The target is the SH3 domain-containing protein from Pseudonocardiaceae. Every structure here is a computational prediction, and every change in binding is a model's score of a predicted interface, not a laboratory measurement.

Target sequence: MGTRLRKFGAGLAAFMLATTGASIFTASPAVAAVPCGPSAPDKDTRIAQTVNKDPRFPLGVQMRTGPGLNCDPIVRVPWEAWVDLNCFRRGDSVNGVTTWSAVRFAQHFGWISDYHLSGQGSNFNCG

Starting binder: QQQEEEDKKEMKELEKKKKEIKKKYGNLKSSDPKKIKENMEKWNKALLENMKEYEALMKKIAQ

## Variant 1: N44A/L48K

The first variant changed two residues on helix 2 of the starting design, the first reference: N44 became alanine and L48 became lysine. Computed binding went down by a large margin, and the reference stayed as it was. In the reference, the binder's N44 lay against the target's A81, W82 and F105 and made a side-chain H-bond to the backbone of W82, while L48 rested on P78 and F105. The variant's interface was not predicted with confidence, so its new contacts can't be read. Alanine cannot make that side-chain H-bond, and lysine puts a charge where a greasy side chain had been; either could have contributed, and the pair doesn't separate them.

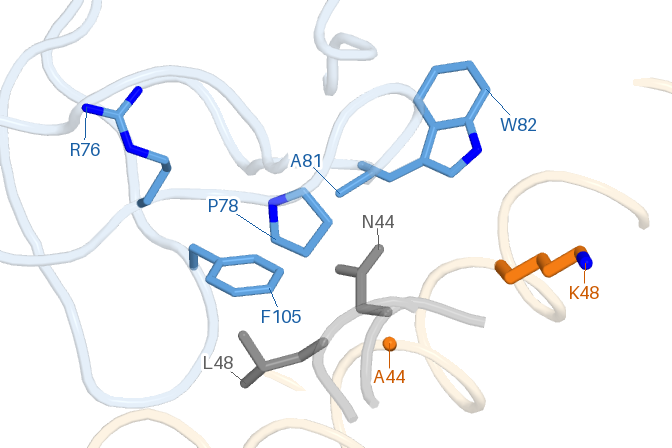
N44A/L48K in close-up, with the old side chains in gray, the new ones in orange and the target's R76, P78, A81, W82 and F105 in blue. The close-ups each come from a single predicted structure, whose polar contacts are dashed; a bond that most other predictions lack is treated as absent in the text.

## Variant 2: W43Y

Next, the tryptophan at position 43 of helix 2 was replaced by tyrosine. The variant was predicted to bind better, and it became the reference. Both side chains H-bonded to the backbone of the target's E80 and lay against its W82, so the main contacts were kept. Nearby, the binder's L47 exchanged E80 for A81, and N44 let go of A81. Tyrosine is a smaller aromatic residue that still has a polar group, and it may simply fit this spot with less bulk.

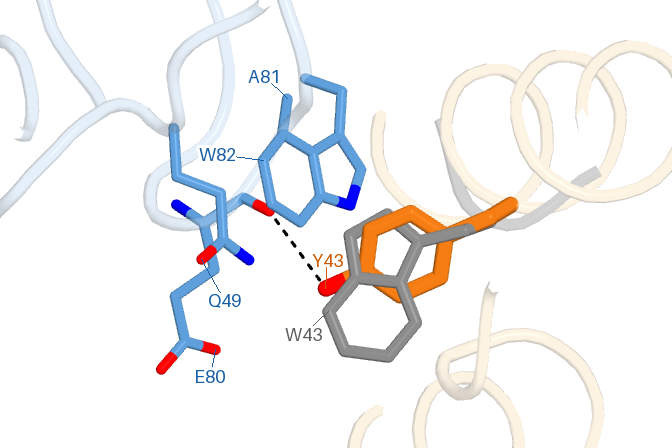
W43Y beside the target's Q49, E80, A81 and W82.

## Variant 3: K22E/E55D

This variant paired a charge reversal on helix 1, K22E, with a shortening on helix 2, E55D. It was predicted to bind worse, so the W43Y design remained the reference. The binder's K22 had formed a salt bridge with the target's E80; glutamate at 22 set two negative charges near each other instead. At 55, the shorter aspartate still touched L59 of the target. The lost charge pairing is the more visible change and a likely reason for the drop, though E55D was not tested apart from it.

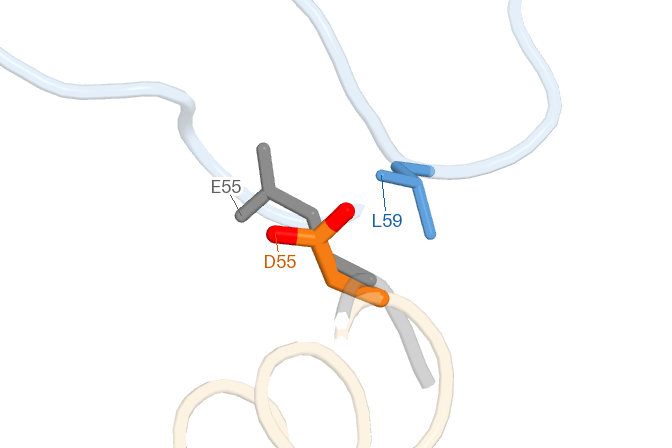
The E55D replacement next to the target's L59.

## Variant 4: Y54K

At position 54, near the end of helix 2, tyrosine was replaced by lysine. This was predicted to boost binding, and the variant was carried forward as the new reference. The listed contact did not change: the tyrosine had rested on L59, in a loop of the target, and the lysine did too. The contacts therefore don't account for the gain. They show only that an aromatic ring was not needed to keep this contact, since the carbon chain of a lysine can also cover a leucine.

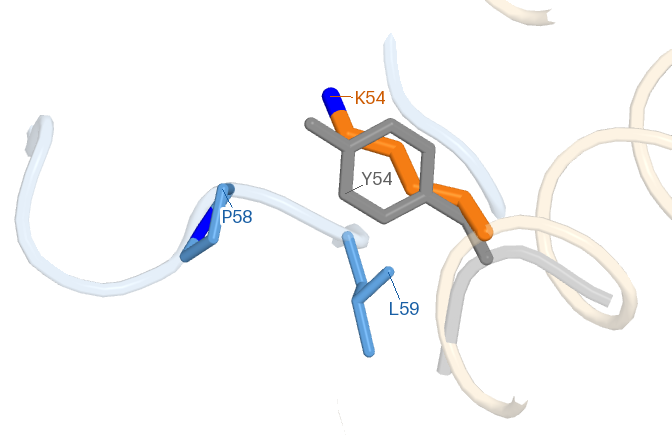
Y54K near the target's P58 and L59.

## Variant 5: L47M

Here L47, in the middle of helix 2, was replaced by methionine. Computed binding hardly moved, and the reference was kept. Leucine had touched the target's P78 and A81; methionine held on to P78 but not A81. The two side chains are similar in size and both are nonpolar, which probably explains why the exchange cost so little.

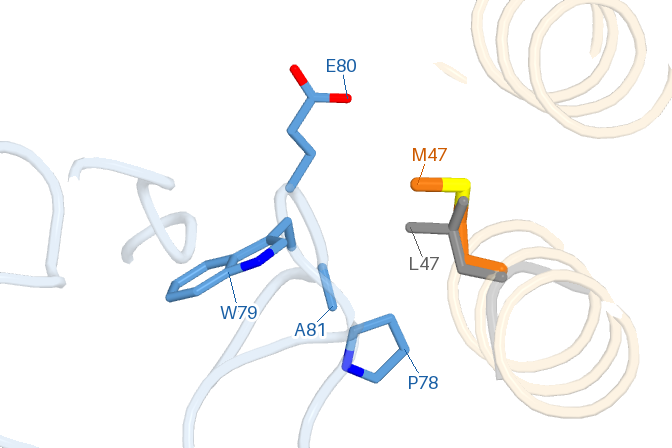
L47M with the target's P78, W79, E80 and A81.

## Variant 6: N44H

Position 44 was changed again, this time on its own, from asparagine to histidine. Predicted binding fell sharply, and the reference stood. The contacts at 44 give little warning of this: histidine kept the H-bond to the backbone of the target's W82, still lay against W82 and F105, and added A81. Elsewhere, the binder's M40 lost its contact with I47. Histidine is bulkier than asparagine, so crowding is a possible cause, but the contacts alone don't establish it.

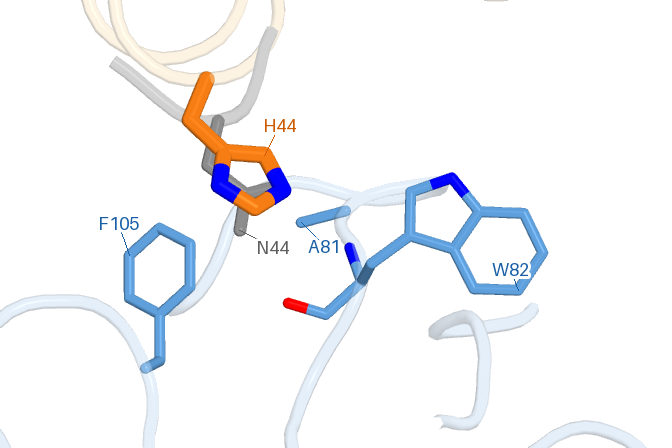
N44H against the target's A81, W82 and F105.

## Variant 7: K18Y/K54Y

Two lysines were replaced by tyrosine, K18 on helix 1 and K54 on helix 2. The second change restored the residue that variant 4 had replaced. The pair was predicted to bind far worse, and neither change was kept. K18 had been only loosely in touch with the target's W79 and E80, and its tyrosine gained an H-bond to the backbone of W79. Y54 rested on L59 just as the lysine had, while the binder's M58 lost its contact with P58. Undoing Y54K would be expected to cost something, but how much of the large drop belongs to K18Y is unknown. A new H-bond was plainly not enough to offset it.

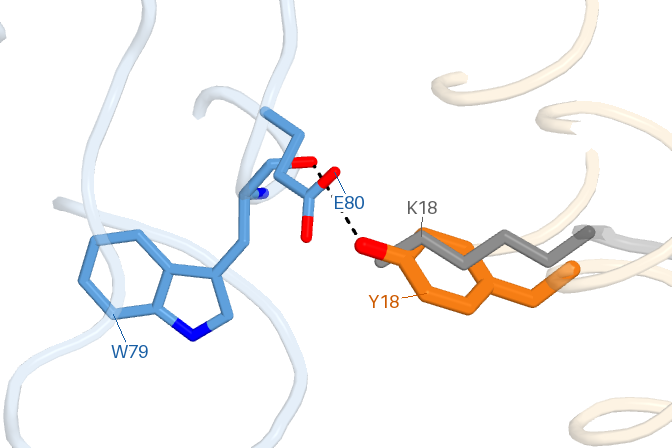
K18Y beside the target's W79 and E80.

## Variant 8: L28M

In the loop between the helices, L28 was replaced by methionine. Predicted binding was about the same, and the reference did not change. Both residues sat against the target's W82, although the binder's N44 no longer packed there in the variant. One nonpolar side chain had taken the place of another of similar size, a likely reason for the small effect.

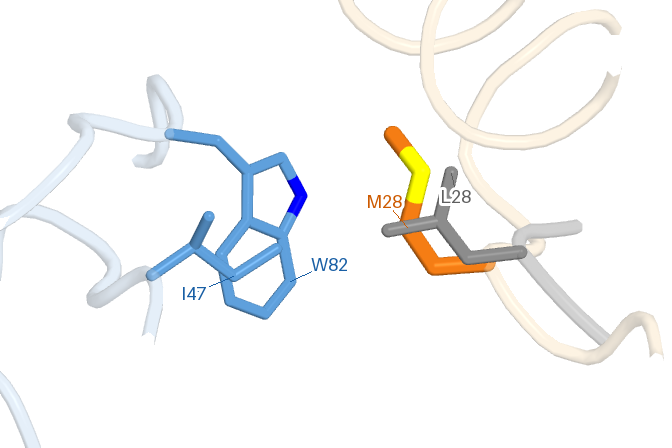
L28M near the target's I47 and W82.

## Variant 9: Y43Q

The tyrosine introduced at position 43 by variant 2 was now replaced by glutamine. The variant was predicted to bind worse, and Y43 stayed in the reference. Tyrosine had H-bonded to the backbone of the target's E80 and rested on W82. Glutamine formed an H-bond to W82 instead, but no longer packed on it. Around it, N44 picked up A81, L47 picked up E80, and L48 lost F105. Glutamine is polar and has no ring, so it probably makes a poorer partner for the tryptophan's broad surface.

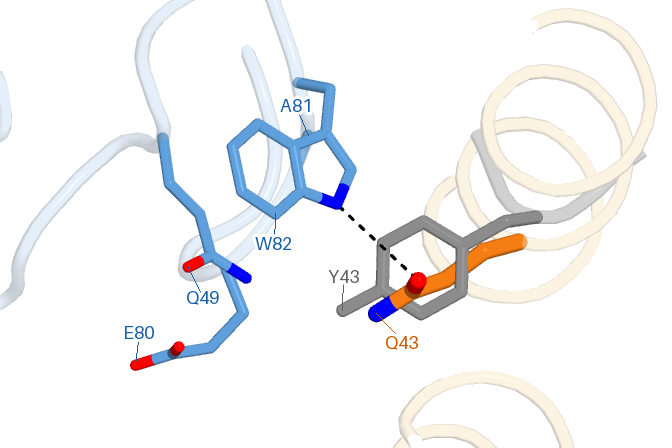
Y43Q with the target's Q49, E80, A81 and W82.

## Variant 10: K37R/L48Y

Two positions on helix 2 changed together: K37 became arginine and L48 became tyrosine. Computed binding went up, and both replacements entered the reference. K37 had made no lasting contact with the target, whereas R37 formed a salt bridge with its D84. L48 had rested on P78 and F105; Y48 kept both and reached V75 as well. A new pairing of opposite charges and a larger aromatic surface are both plausible sources of the gain, but it can't be divided between them.

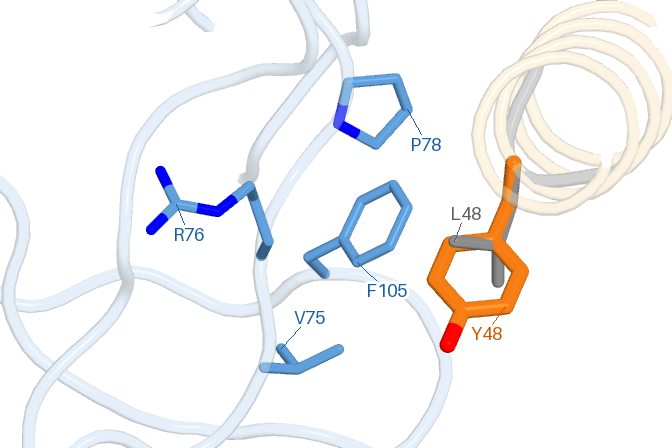
L48Y among the target's V75, R76, P78 and F105.

## Variant 11: L47M

The leucine-to-methionine replacement at 47 was repeated in the new reference. Again the prediction was nearly level, and L47 was retained. This time leucine touched the target's P78, E80 and A81, while methionine kept only P78. Even with two contacts gone, the computed effect was negligible. Contact with P78, common to both residues, may be the part that matters most here.

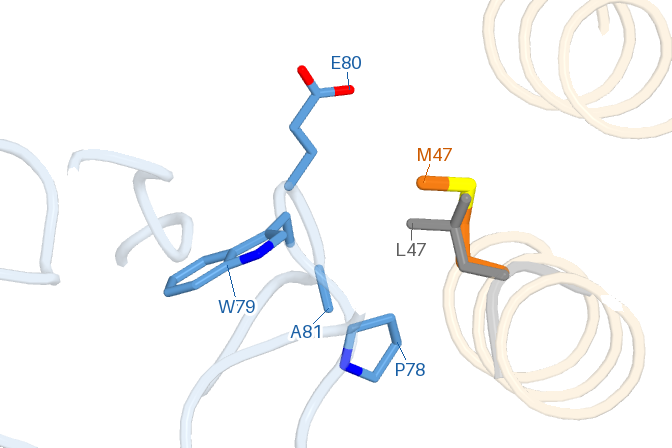
L47M in the updated reference, with the target's P78, W79, E80 and A81.

## Variant 12: D7N

On helix 1, D7 was replaced by asparagine, which removes a negative charge. Predicted binding stayed about where it was, and the reference was unchanged. Neither residue made a lasting contact with the target. Being away from the interface is the simplest explanation for the flat result.

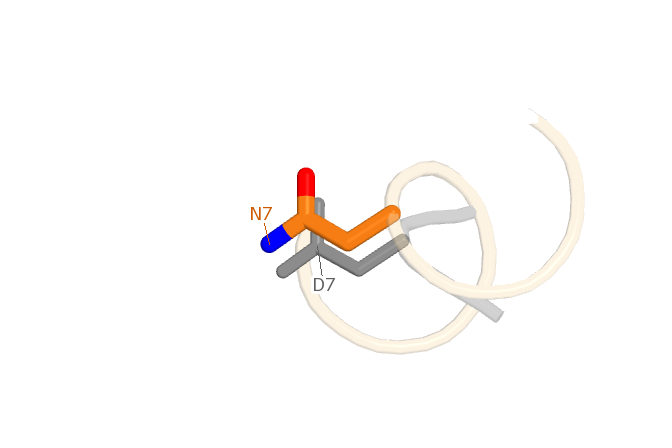
D7N on helix 1, with no target residue close enough to be drawn.

## Variant 13: N44M

Asparagine 44 was next replaced by methionine, a longer, nonpolar residue. This was predicted to diminish binding greatly, so N44 remained. Methionine packed on the target's A81, W82 and F105, one residue more than asparagine had, but the H-bond to the backbone of W82 was gone. The disturbance spread: R37 lost its salt bridge with D84, M40 its contact with I47, and Y48 its contact with P78. The larger side chain may have shifted its neighbors, and the missing H-bond may have added to the cost.

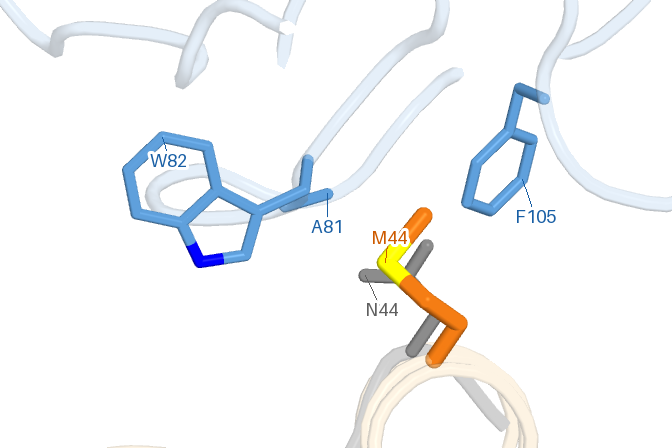
N44M against the target's A81, W82 and F105.

## Variant 14: K12E/L47M

L47M returned, now joined by K12E, a charge reversal on helix 1. The pair was predicted to bind about as well as the reference, which was kept. Position 12 made no lasting contact with the target either as lysine or as glutamate. At 47, methionine once more held P78 and gave up E80 and A81. The result matches what L47M did alone, and suggests that charge at position 12 matters little.

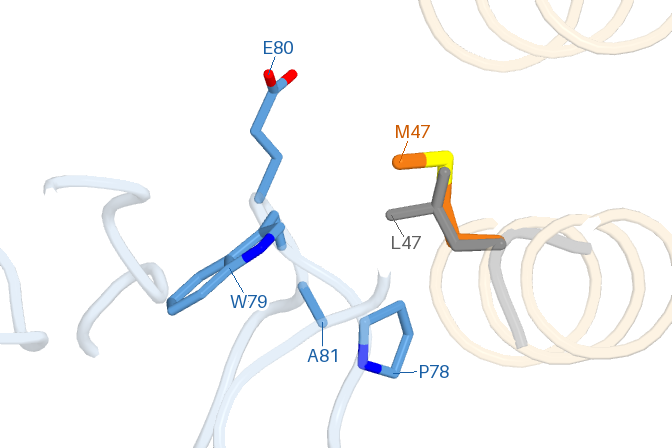
L47M, from the pair with K12E, near the target's P78, W79, E80 and A81.

## Variant 15: M40F

M40, which faces the target from helix 2, was replaced by phenylalanine. Computed binding was essentially unchanged, and methionine stayed. M40 had packed on the target's I47 and W82. F40 kept W82, lost I47 and touched D84 instead. Both side chains are large and nonpolar, and either seems able to cover the tryptophan.

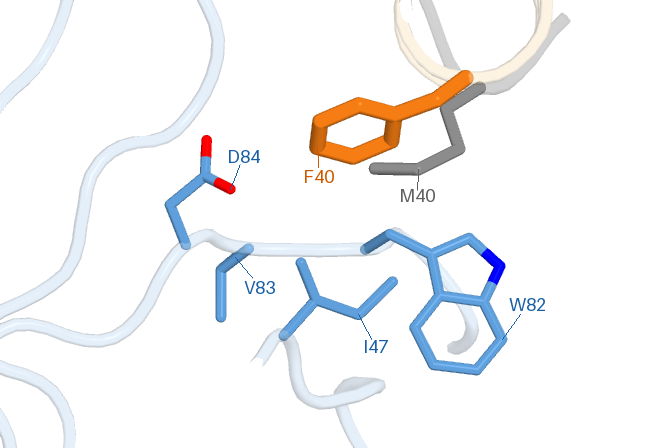
M40F with the target's I47, W82, V83 and D84.

## Variant 16: E55V

At 55, glutamate was replaced by valine, which is shorter and uncharged. The variant was predicted to bind worse, and E55 was retained. Both residues lay against L59 of the target, so the contacts don't explain the loss. It does show that a nonpolar residue is not automatically an improvement beside a leucine.

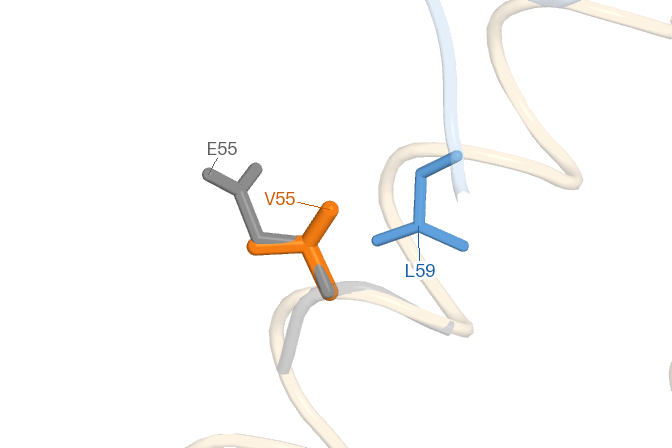
E55V next to the target's L59.

## Variant 17: R37N/N44Y

This variant replaced R37 with asparagine and N44 with tyrosine, both on helix 2. Predicted binding dropped by a wide margin, and the reference held. The binder's R37 had formed a salt bridge with the target's D84, and N44 had H-bonded to the backbone of W82 while packing on W82 and F105. With no confident interface predicted for the variant, its replacement contacts are unknown. Asparagine carries no charge to pair with D84, and tyrosine is much larger than the residue it replaced; the two effects can't be told apart.

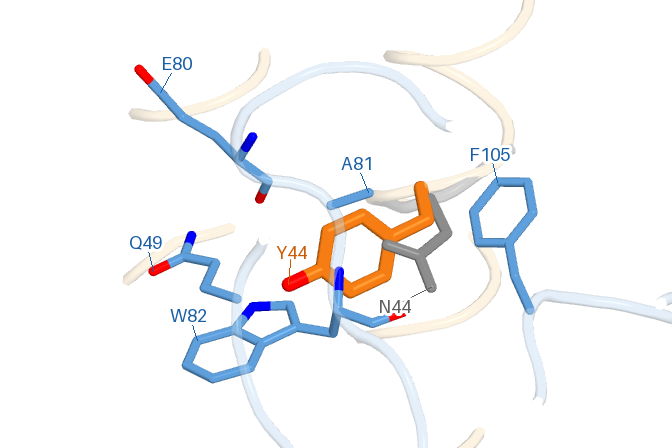
N44Y, laid onto the earlier design's pose, with the target's Q49, E80, A81, W82 and F105.

## The final design

The best design carries W43Y, Y54K, K37R and L48Y. It is predicted to bind far better than the starting design, through an interface modelled with confidence.

Final binder: QQQEEEDKKEMKELEKKKKEIKKKYGNLKSSDPKKIRENMEKYNKALYENMKEKEALMKKIAQ

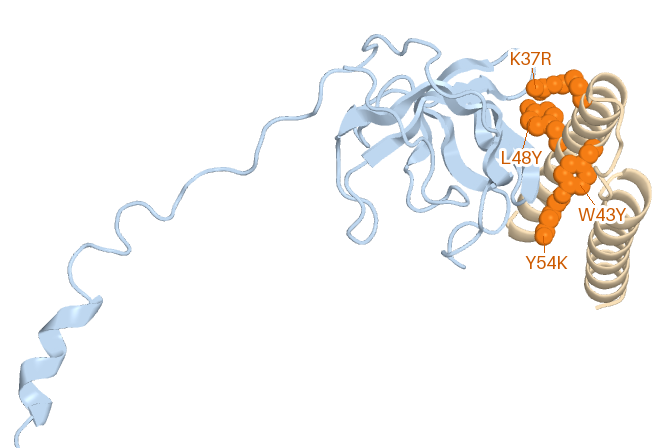
The whole final complex, with the target in pale blue, the binder in pale orange and the side chains that differ from the start as orange spheres.

## What this target wants from a binder

The predictions favor a helix laid along the target's W82, with nonpolar, polar and charged side chains each in their own place. Position 44 is the most demanding. Asparagine, compact and able to H-bond to the backbone of W82, was best there: histidine and methionine each cost a great deal alone, and alanine and tyrosine appeared only in pairs that also fell sharply. Extra packing did not rescue the larger residues.

Position 43 favors an aromatic residue against W82, with tyrosine ahead of tryptophan and glutamine behind tyrosine. Positions 28, 40 and 47 need a nonpolar side chain but are tolerant about which: leucine and methionine scored alike at 28 and 47, as did methionine and phenylalanine at 40. At 48, tyrosine across V75, P78 and F105 looks favorable, though it arrived together with K37R.

Charge should complement the target's acidic residues. A lysine at 22 facing E80 and an arginine at 37 facing D84 both fit that rule, but each was tested only in combination, so the support is suggestive. Beside L59, lysine was favored over tyrosine at 54, and glutamate over valine at 55, for reasons the contacts don't reveal.

What to avoid, then, is a bulky residue at 44, a negative charge near E80, and the loss of the aromatic ring at 43. Changes away from the interface, as at position 7, are expected to do little.